# Changing a nanobody at its interface with a DUF3781 protein

The starting design is a nanobody that rests its three binding loops, CDR1, CDR2 and CDR3, against a largely helical surface of a DUF3781 domain-containing protein from Flavobacteriales. All structures and effects on binding here are a model's plausible guesses, not measurements.

Target: MKNYKKELIDKIGYTELVYGRIKKKLTLDFTNDKIEELILAIISETDEHDFIKTGKNIYITDNIRNIRLTINSYTNRIITADKLNKIKNAKNKQIS

Starting nanobody: QVQLQESGGGLVQPGGSLRLSCTASESILAIRAVGWYRQISGKERELVARIGIGTGSTDYSDSVKGRFTITRDNTKNTVYLQMNSLKRGDTAVYYCNAELFRSRKLIDIWGQGTQVTVSS

Here is the predicted structure of the unmutated complex.
Amino acid sequence: MKNYKKELIDKIGYTELVYGRIKKKLTLDFTNDKIEELILAIISETDEHDFIKTGKNIYITDNIRNIRLTINSYTNRIITADKLNKIKNAKNKQIS
Amino acid sequence: QVQLQESGGGLVQPGGSLRLSCTASESILAIRAVGWYRQISGKERELVARIGIGTGSTDYSDSVKGRFTITRDNTKNTVYLQMNSLKRGDTAVYYCNAELFRSRKLIDIWGQGTQVTVSS
């Protein structure tokens, strides 16, 4: 498939429950429209070569916003979004 | 609706410095890029400097490279333009611009502008 990023921007889908899940996981007081704007900003700004496909899922990581998106590659629906800080901090911690 | 408020403009002598601020009314996390454009009287707006919110990448017009620096502070929802070694040719109205998706299409949001005048 050529230019999957363009297809995602055009076709990414949201179930009703995913907005609440994303707001909770990212601790954002955003409207549903603002959530969609954020998701599209992250997808559009991430080099397609940096999309990670694992099984049916695509992971898109934005280190500056500290957000990772999880998208179903078969349906083009966003599954969730997660903060990266706790994951990054756990990997960098040293036992003293 | 996100709204942009510029500040920091004014009158300055050649060789002087000013710092412009652009503060968004909401979190800038959903914004792709924030930039400064300027409009010399009677001319079209032109890019001065732009920073990607998620990428951190900067872009400068050739006329300001080495003199102007764009930075962002996501916790304050603010983007700054540090303008050093100002020249009379930098006199213009400076506009903040935000690029974001609305209904799956990229759109621009503009501030009201702030005047920068470089004169002795």
């Amino acid at each position: 498939m050529k230019n999957y990023k363009k297809e995602l921007i055009d076709k990414i889908g949201y179930t009703e429950l995913v907005y609440g899940r994303i707001k909770k996981k990212l601790t954002l007081d955003f409207t549903n429209d603002k959530i969609e704007e954020l998701i599209l900003a992250i997808i559009s700004e991430t080099d397609e070569h940096d999309f990670i496909k694992t099984g049916k899922n695509i992971y898109i990581t934005d280190n500056i916003r500290n957000i990772r998106l999880t998208i179903n590659s078969y349906t083009n629906r966003i599954i969730t979004a997660d903060k990266l800080n706790k994951i990054k901090n756990a990997k960098n911690k040293q036992i003293s | 609706q996100v709204q942009l408020q510029e500040s920091g403009g004014g009158l300055v002598q050649p060789g002087g410095s000013l710092r412009l601020s652009c503060t968004a009314s909401e979190s800038i996390l959903a914004i792709r890029a924030v930039g400064w454009y300027r409009q010399i009287s009677g001319k079209e707006r032109e890019l001065v400097a732009r920073i990607g919110i998620g990428t951190g990448s900067t872009d400068y017009s050739d006329s300001v490279k080495g003199r102007f620096t764009i930075t962002r502070d996501n916790t304050k929802n603010t983007v700054y333009l540090q303008m050093n070694s100002l020249k009379r040719g930098d006199t213009a109205v400076y506009y903040c611009n935000a690029e974001l998706f609305r209904s799956r299409k990229l759109i621009d949001i503009w501030g009201q502008g702030t005047q920068v005048t470089v004169s002795s």

Numbering is sequential along each chain, not by an antibody scheme. In CDR1, E26 forms a salt bridge with target K34, the backbones of L29 and I31 hydrogen-bond to target R65, and R32 reaches target A41, S44 and E45. CDR2 also meets E45. In CDR3, F101 lies against target I9, L40, A41 and S44, R102 pairs with target E37, and R104 hydrogen-bonds to the backbone of target I9 and I12.

Every change is in the nanobody. Each mutant is built from and compared with the baseline, the best design up to that point.

## L100K

What does a lysine at this CDR3 position do?

Prediction: Predicted binding is essentially unchanged, and the baseline stays. L100 only grazes target E37, whereas K100 forms a salt bridge with it. However, the nanobody's R102 loses its own bridge to E37, so the mutant probably just trades one charge pair for another.

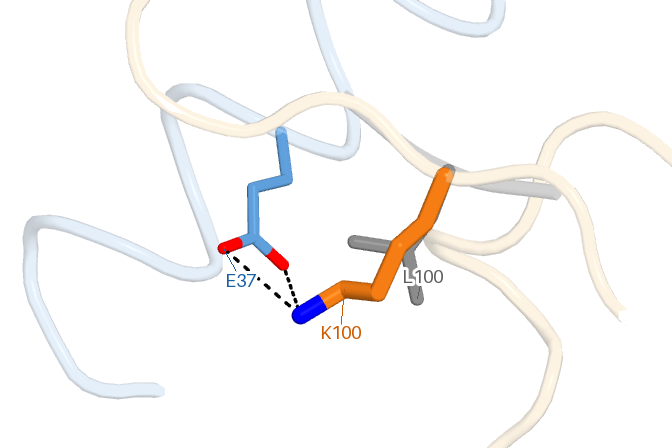
L100K beside target E37, with the old side chain gray, the new one orange and target residues blue. The close-ups each come from a single predicted structure, whose polar contacts are dashed; the text follows the consensus of the predictions, so the two can differ.

## S27G + R104S

How does the design fare with smaller residues in CDR1 and CDR3?

Prediction: Computed binding goes down sharply. G27 gives up the serine's contact with target F30. S104 merely brushes target I9 and L40, presumably too short to make arginine's backbone hydrogen bonds. Either loss could contribute.

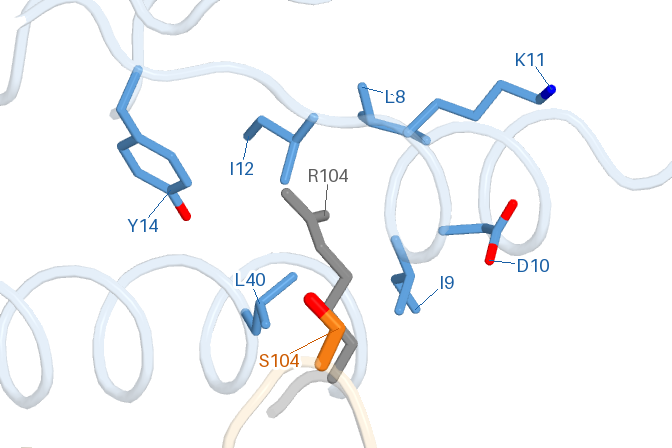
R104S with target I9, D10, I12 and L40.

## I53R + F101Y

What follows from an arginine in CDR2 and a tyrosine in CDR3?

Prediction: The pair is predicted to be very damaging, and the model cannot place the nanobody reliably. I53 lies at the edge of target I64 and R65, where a positive charge might be repelled. Tyrosine adds a hydroxyl to a ring in mostly nonpolar surroundings. Neither explanation is tested separately.

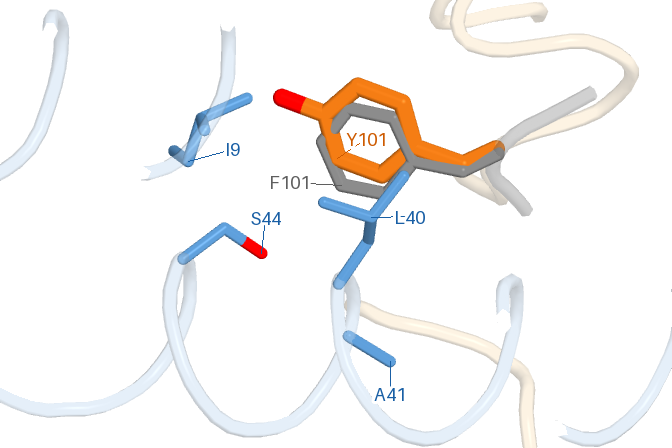
F101Y with target I9, L40, A41 and S44.

## G56N + S103N

What is the effect of an asparagine in both CDR2 and CDR3?

Prediction: The mutant comes out ahead in the prediction and becomes the baseline. Neither old residue touches the target steadily. N56 gains a light contact with target I64, while N103 still makes no lasting contact. So little differs that the contacts hardly explain the gain.

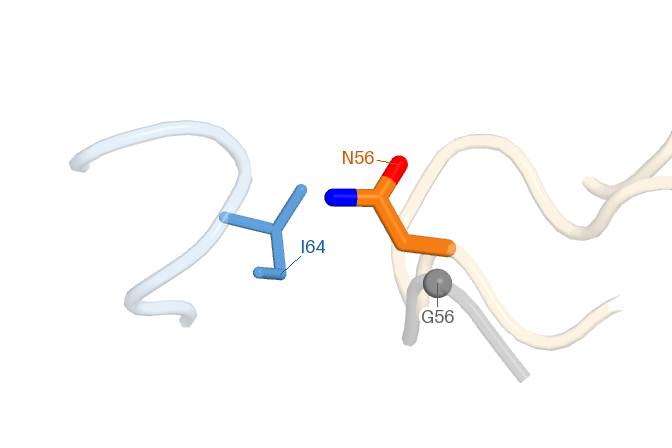
G56N near target I64.

## I31F

What happens when this CDR1 isoleucine becomes aromatic?

Prediction: The change is computed to be favorable and is carried forward. Position 31 keeps its backbone hydrogen bond to target R65, and the ring adds no steady target contact. It may support the loop's shape, but the contacts leave the reason open.

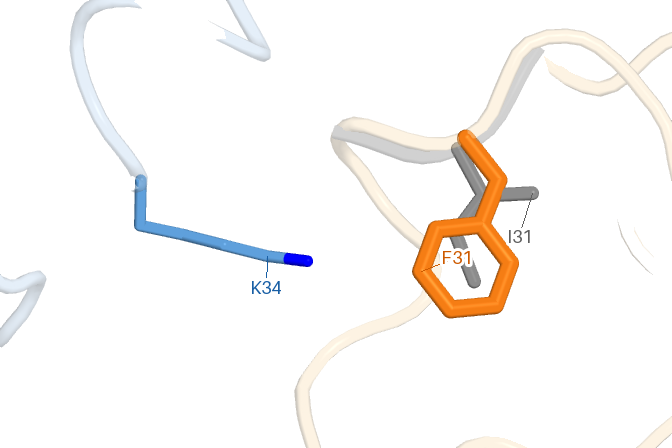
I31F with target K34.

## R104L

How does leucine compare with arginine in CDR3?

Prediction: Predicted binding is greatly reduced. In the baseline, R104 hydrogen-bonds to the backbone of target I9 and I12 and lies against D10, I12 and L40. Leucine keeps only L40. This single change suggests that nonpolar contact cannot replace a long side chain donating hydrogen bonds to backbone carbonyls.

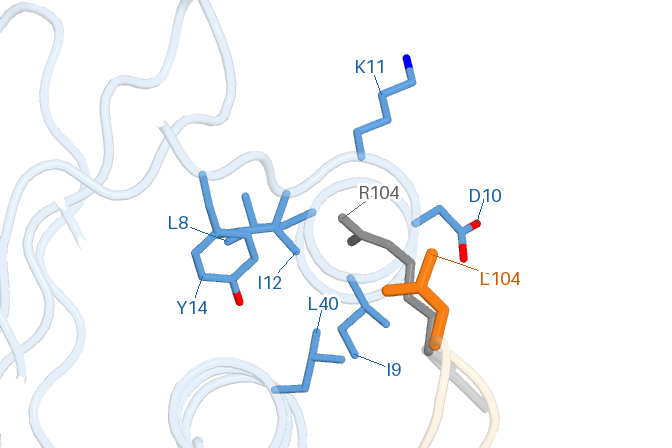
R104L with target I9, D10, I12 and L40.

## F101K + R104E

What do two new charges in CDR3 do?

Prediction: They are computed to be highly unfavorable, leaving the binding position uncertain. Lysine puts a charge where phenylalanine covers target L40, A41 and S44. Glutamate cannot donate arginine's hydrogen bonds and might be repelled by target D10.

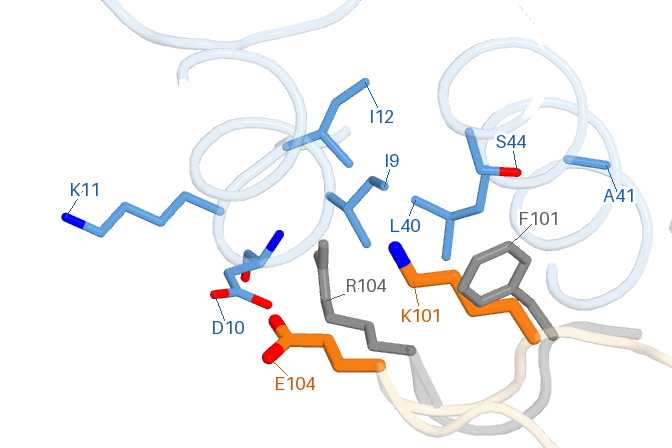
F101K + R104E laid onto the earlier design's pose, with target I9, D10, I12, L40, A41 and S44.

## L29G + R32I

How does CDR1 respond to a glycine and an isoleucine?

Prediction: The mutant falls far behind in the prediction, with no dependable placement on the target. Glycine removes the side chain that L29 sets against target L28, F30 and R65. Isoleucine can make neither R32's hydrogen bond to target S44 nor its salt bridge to E45. Both losses may matter.

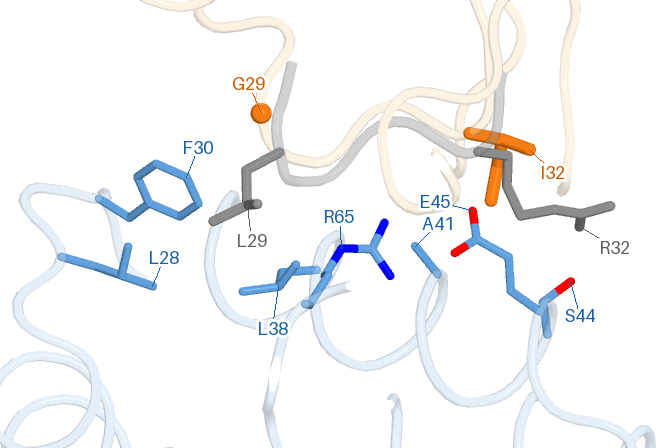
L29G + R32I with target L28, F30, S44, E45 and R65.

## G54F + N56Y

What comes of two aromatic rings in CDR2?

Prediction: Computed binding drops steeply, and no trustworthy arrangement emerges. G54 sits close to target E45, D62, I64 and R65, and N56 rests against I64. The rings may crowd this spot, or the loop may need glycine's backbone freedom.

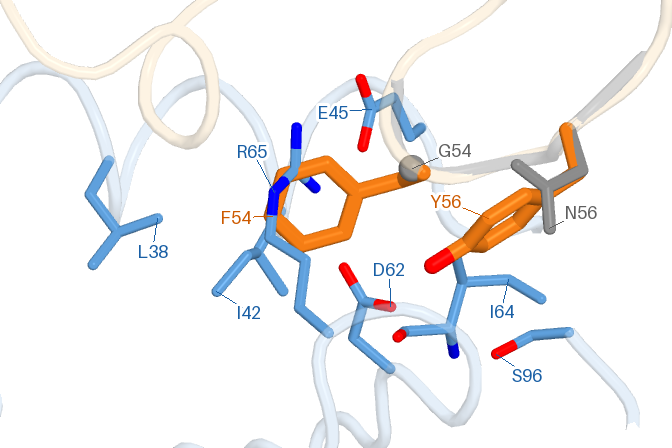
G54F + N56Y laid onto the earlier design's pose, with target E45, D62, I64 and R65.

## R104Y

How does tyrosine fare at position 104?

Prediction: Predicted binding is reduced, though less severely than with leucine. Y104 likewise keeps only target L40. Its hydroxyl does not take over the bonds to the backbone of I9 and I12, which suggests that arginine's reach and geometry matter as well as its polarity.

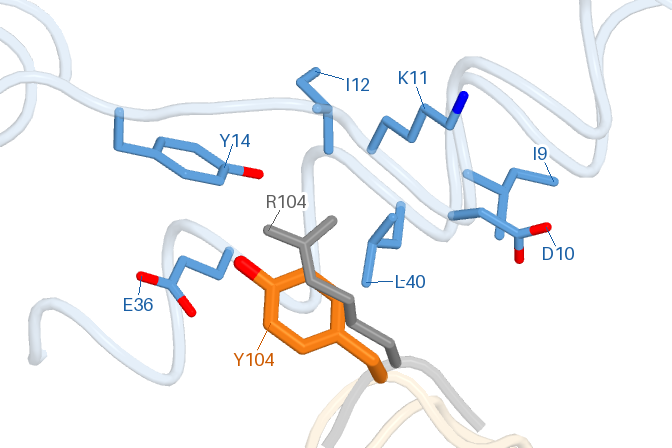
R104Y with target I9, D10, I12 and L40.

## F101G

What happens when position 101 has no side chain?

Prediction: The change is predicted to be severely damaging. Contact with target L40, A41 and S44 gives way to a glancing touch on E37. In CDR1, L29 also leaves target F30 and R32 loses its hydrogen bond to S44. The ring appears both to cover the helix and to steady the wider interface.

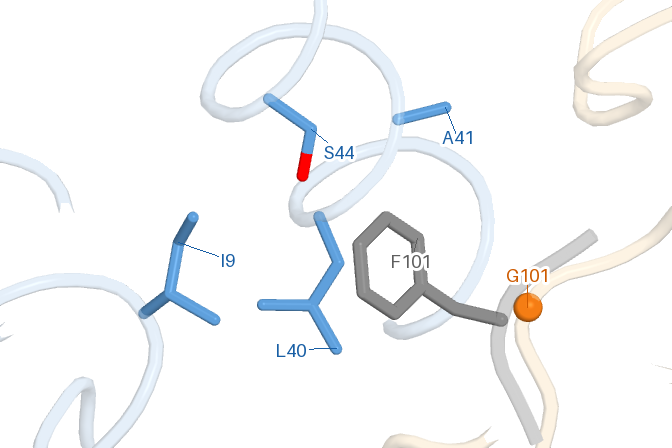
F101G with target I9, L40, A41 and S44.

## S57P + L100F

What results from a proline in CDR2 and a phenylalanine in CDR3?

Prediction: Computed binding goes up, and this mutant is the new baseline. Position 57 still has no steady target contact, and position 100 still only skims target E37. Elsewhere, the nanobody's T55 gains hydrogen bonds with target E45 and contact with I64, while R32 loses its salt bridge to E45. Proline may stiffen CDR2 helpfully, but neither change can be credited alone.

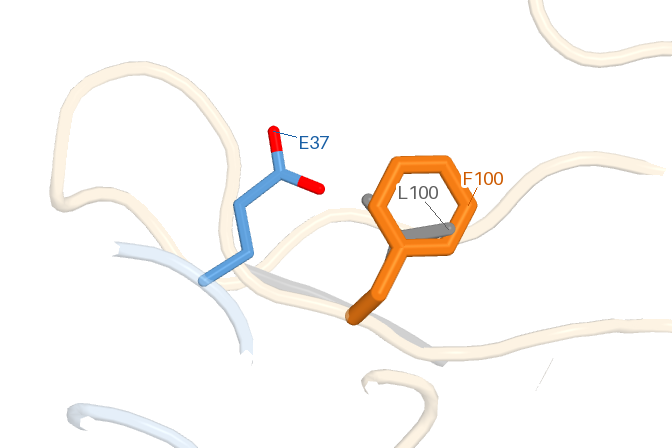
L100F beside target E37.

## S27N + F101D

How do an asparagine in CDR1 and an aspartate in CDR3 affect the complex?

Prediction: The mutant comes out far behind in the prediction and docks differently. N27 loses the serine's contacts with target F30 and K34. D101 leaves target L40, A41 and S44 and hydrogen-bonds to N85 instead, probably because a small acid suits the original patch poorly.

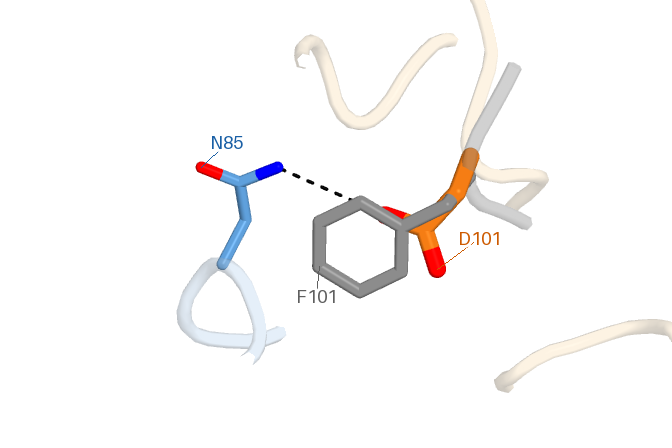
F101D with target N85, the old binder laid onto the new pose.

## E26A

What does replacing this CDR1 glutamate with alanine do?

Prediction: The change is computed to be unfavorable. E26 forms a salt bridge with target K34 but also lies near the like-charged E37. Alanine has no steady target contact, and the nanobody's R102 loses some contact with E37. The lost attraction apparently outweighs any relief from repulsion.

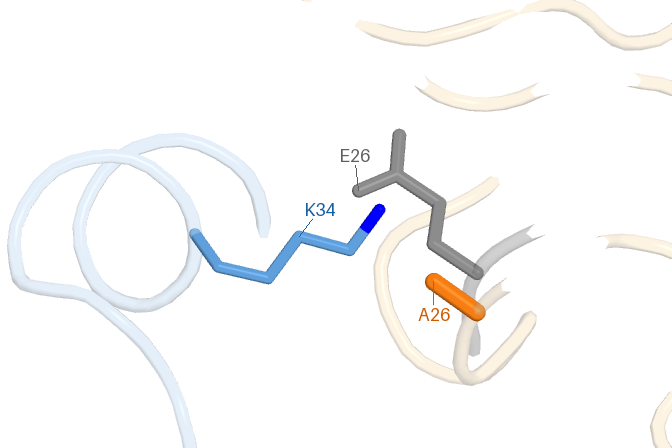
E26A beside target K34.

## A30S + F100G

What is the effect of a serine in CDR1 with a glycine in CDR3?

Prediction: Predicted binding is much reduced. A30 nestles against target K34, E37 and L38. Serine keeps the latter two and hydrogen-bonds to K34, while G100 loses a faint contact with E37. These contacts do not explain so large a drop. Glycine may loosen CDR3, or the hydroxyl may fit poorly.

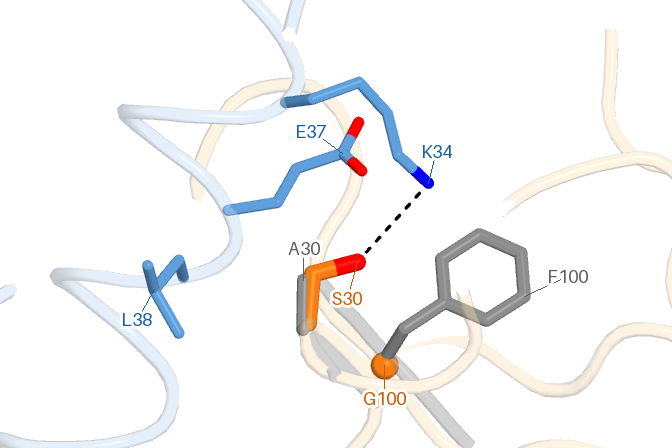
A30S + F100G with target K34, E37 and L38.

## T55L + F101M

How do leucine in CDR2 and methionine in CDR3 perform?

Prediction: Computed binding goes down a long way. L55 touches target E45, T46 and D62, but loses I64 and the hydrogen bond from threonine's hydroxyl to the E45 backbone. M101 reaches target L40 but not A41 or S44. A flexible chain may cover that surface less well than a ring, though either change could be responsible.

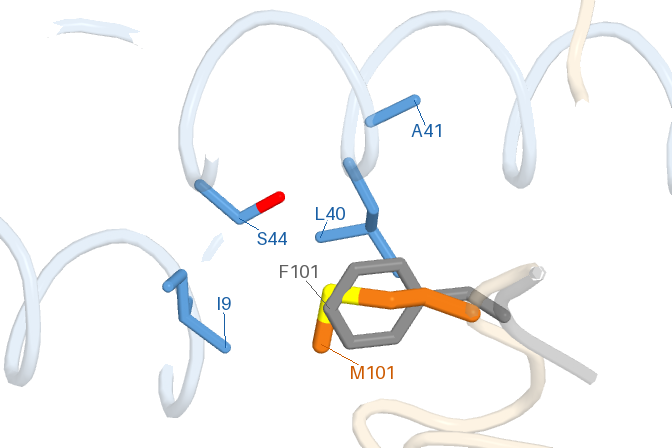
F101M with target I9, L40, A41 and S44.

## R32K + F100W

What do lysine in CDR1 and tryptophan in CDR3 bring?

Prediction: The mutant comes out behind in the prediction. K32 keeps arginine's contacts and adds a salt bridge with target E45. W100 presses more closely on target E37, while the nanobody's R102 loses contact there. Tryptophan may crowd R102, but the cause is not isolated.

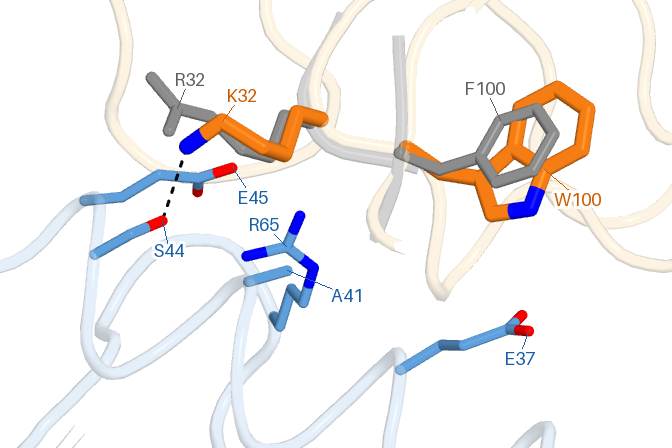
R32K + F100W with target E37, A41, S44 and E45.

## The final design

The best design carries I31F + G56N + S57P + L100F + N103 in place of S103. Its predicted binding is greatly improved over the start, and its interface is modelled with confidence.

Final nanobody: QVQLQESGGGLVQPGGSLRLSCTASESILAFRAVGWYRQISGKERELVARIGIGTNPTDYSDSVKGRFTITRDNTKNTVYLQMNSLKRGDTAVYYCNAEFFRNRKLIDIWGQGTQVTVSS

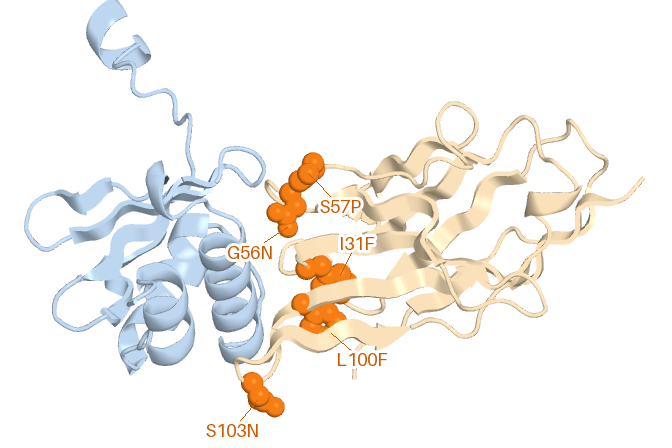
The whole final complex, with the target pale blue, the nanobody pale orange and side chains that differ from the start as orange spheres.

## What the target wants from a binder

The predictions favor phenylalanine at nanobody position 101, covering target L40, A41 and S44, and arginine at 104, bonding to the backbone of target I9 and I12. They also favor glutamate at 26, opposite target K34. Single changes support all three.

Paired changes give weaker support for keeping S27 and L29 near target F30, small A30 against L38, R32 at S44 and E45, compact G54, and the T55 hydroxyl at the E45 backbone. R102 pairs with target E37 but is never varied.

The predictions argue against shrinking or charging position 101, replacing R104, and putting rings at both 54 and 56. An added salt bridge does not guarantee better computed binding. The gains come instead from positions with little side-chain contact with the target, possibly by shaping the loops that carry the interface.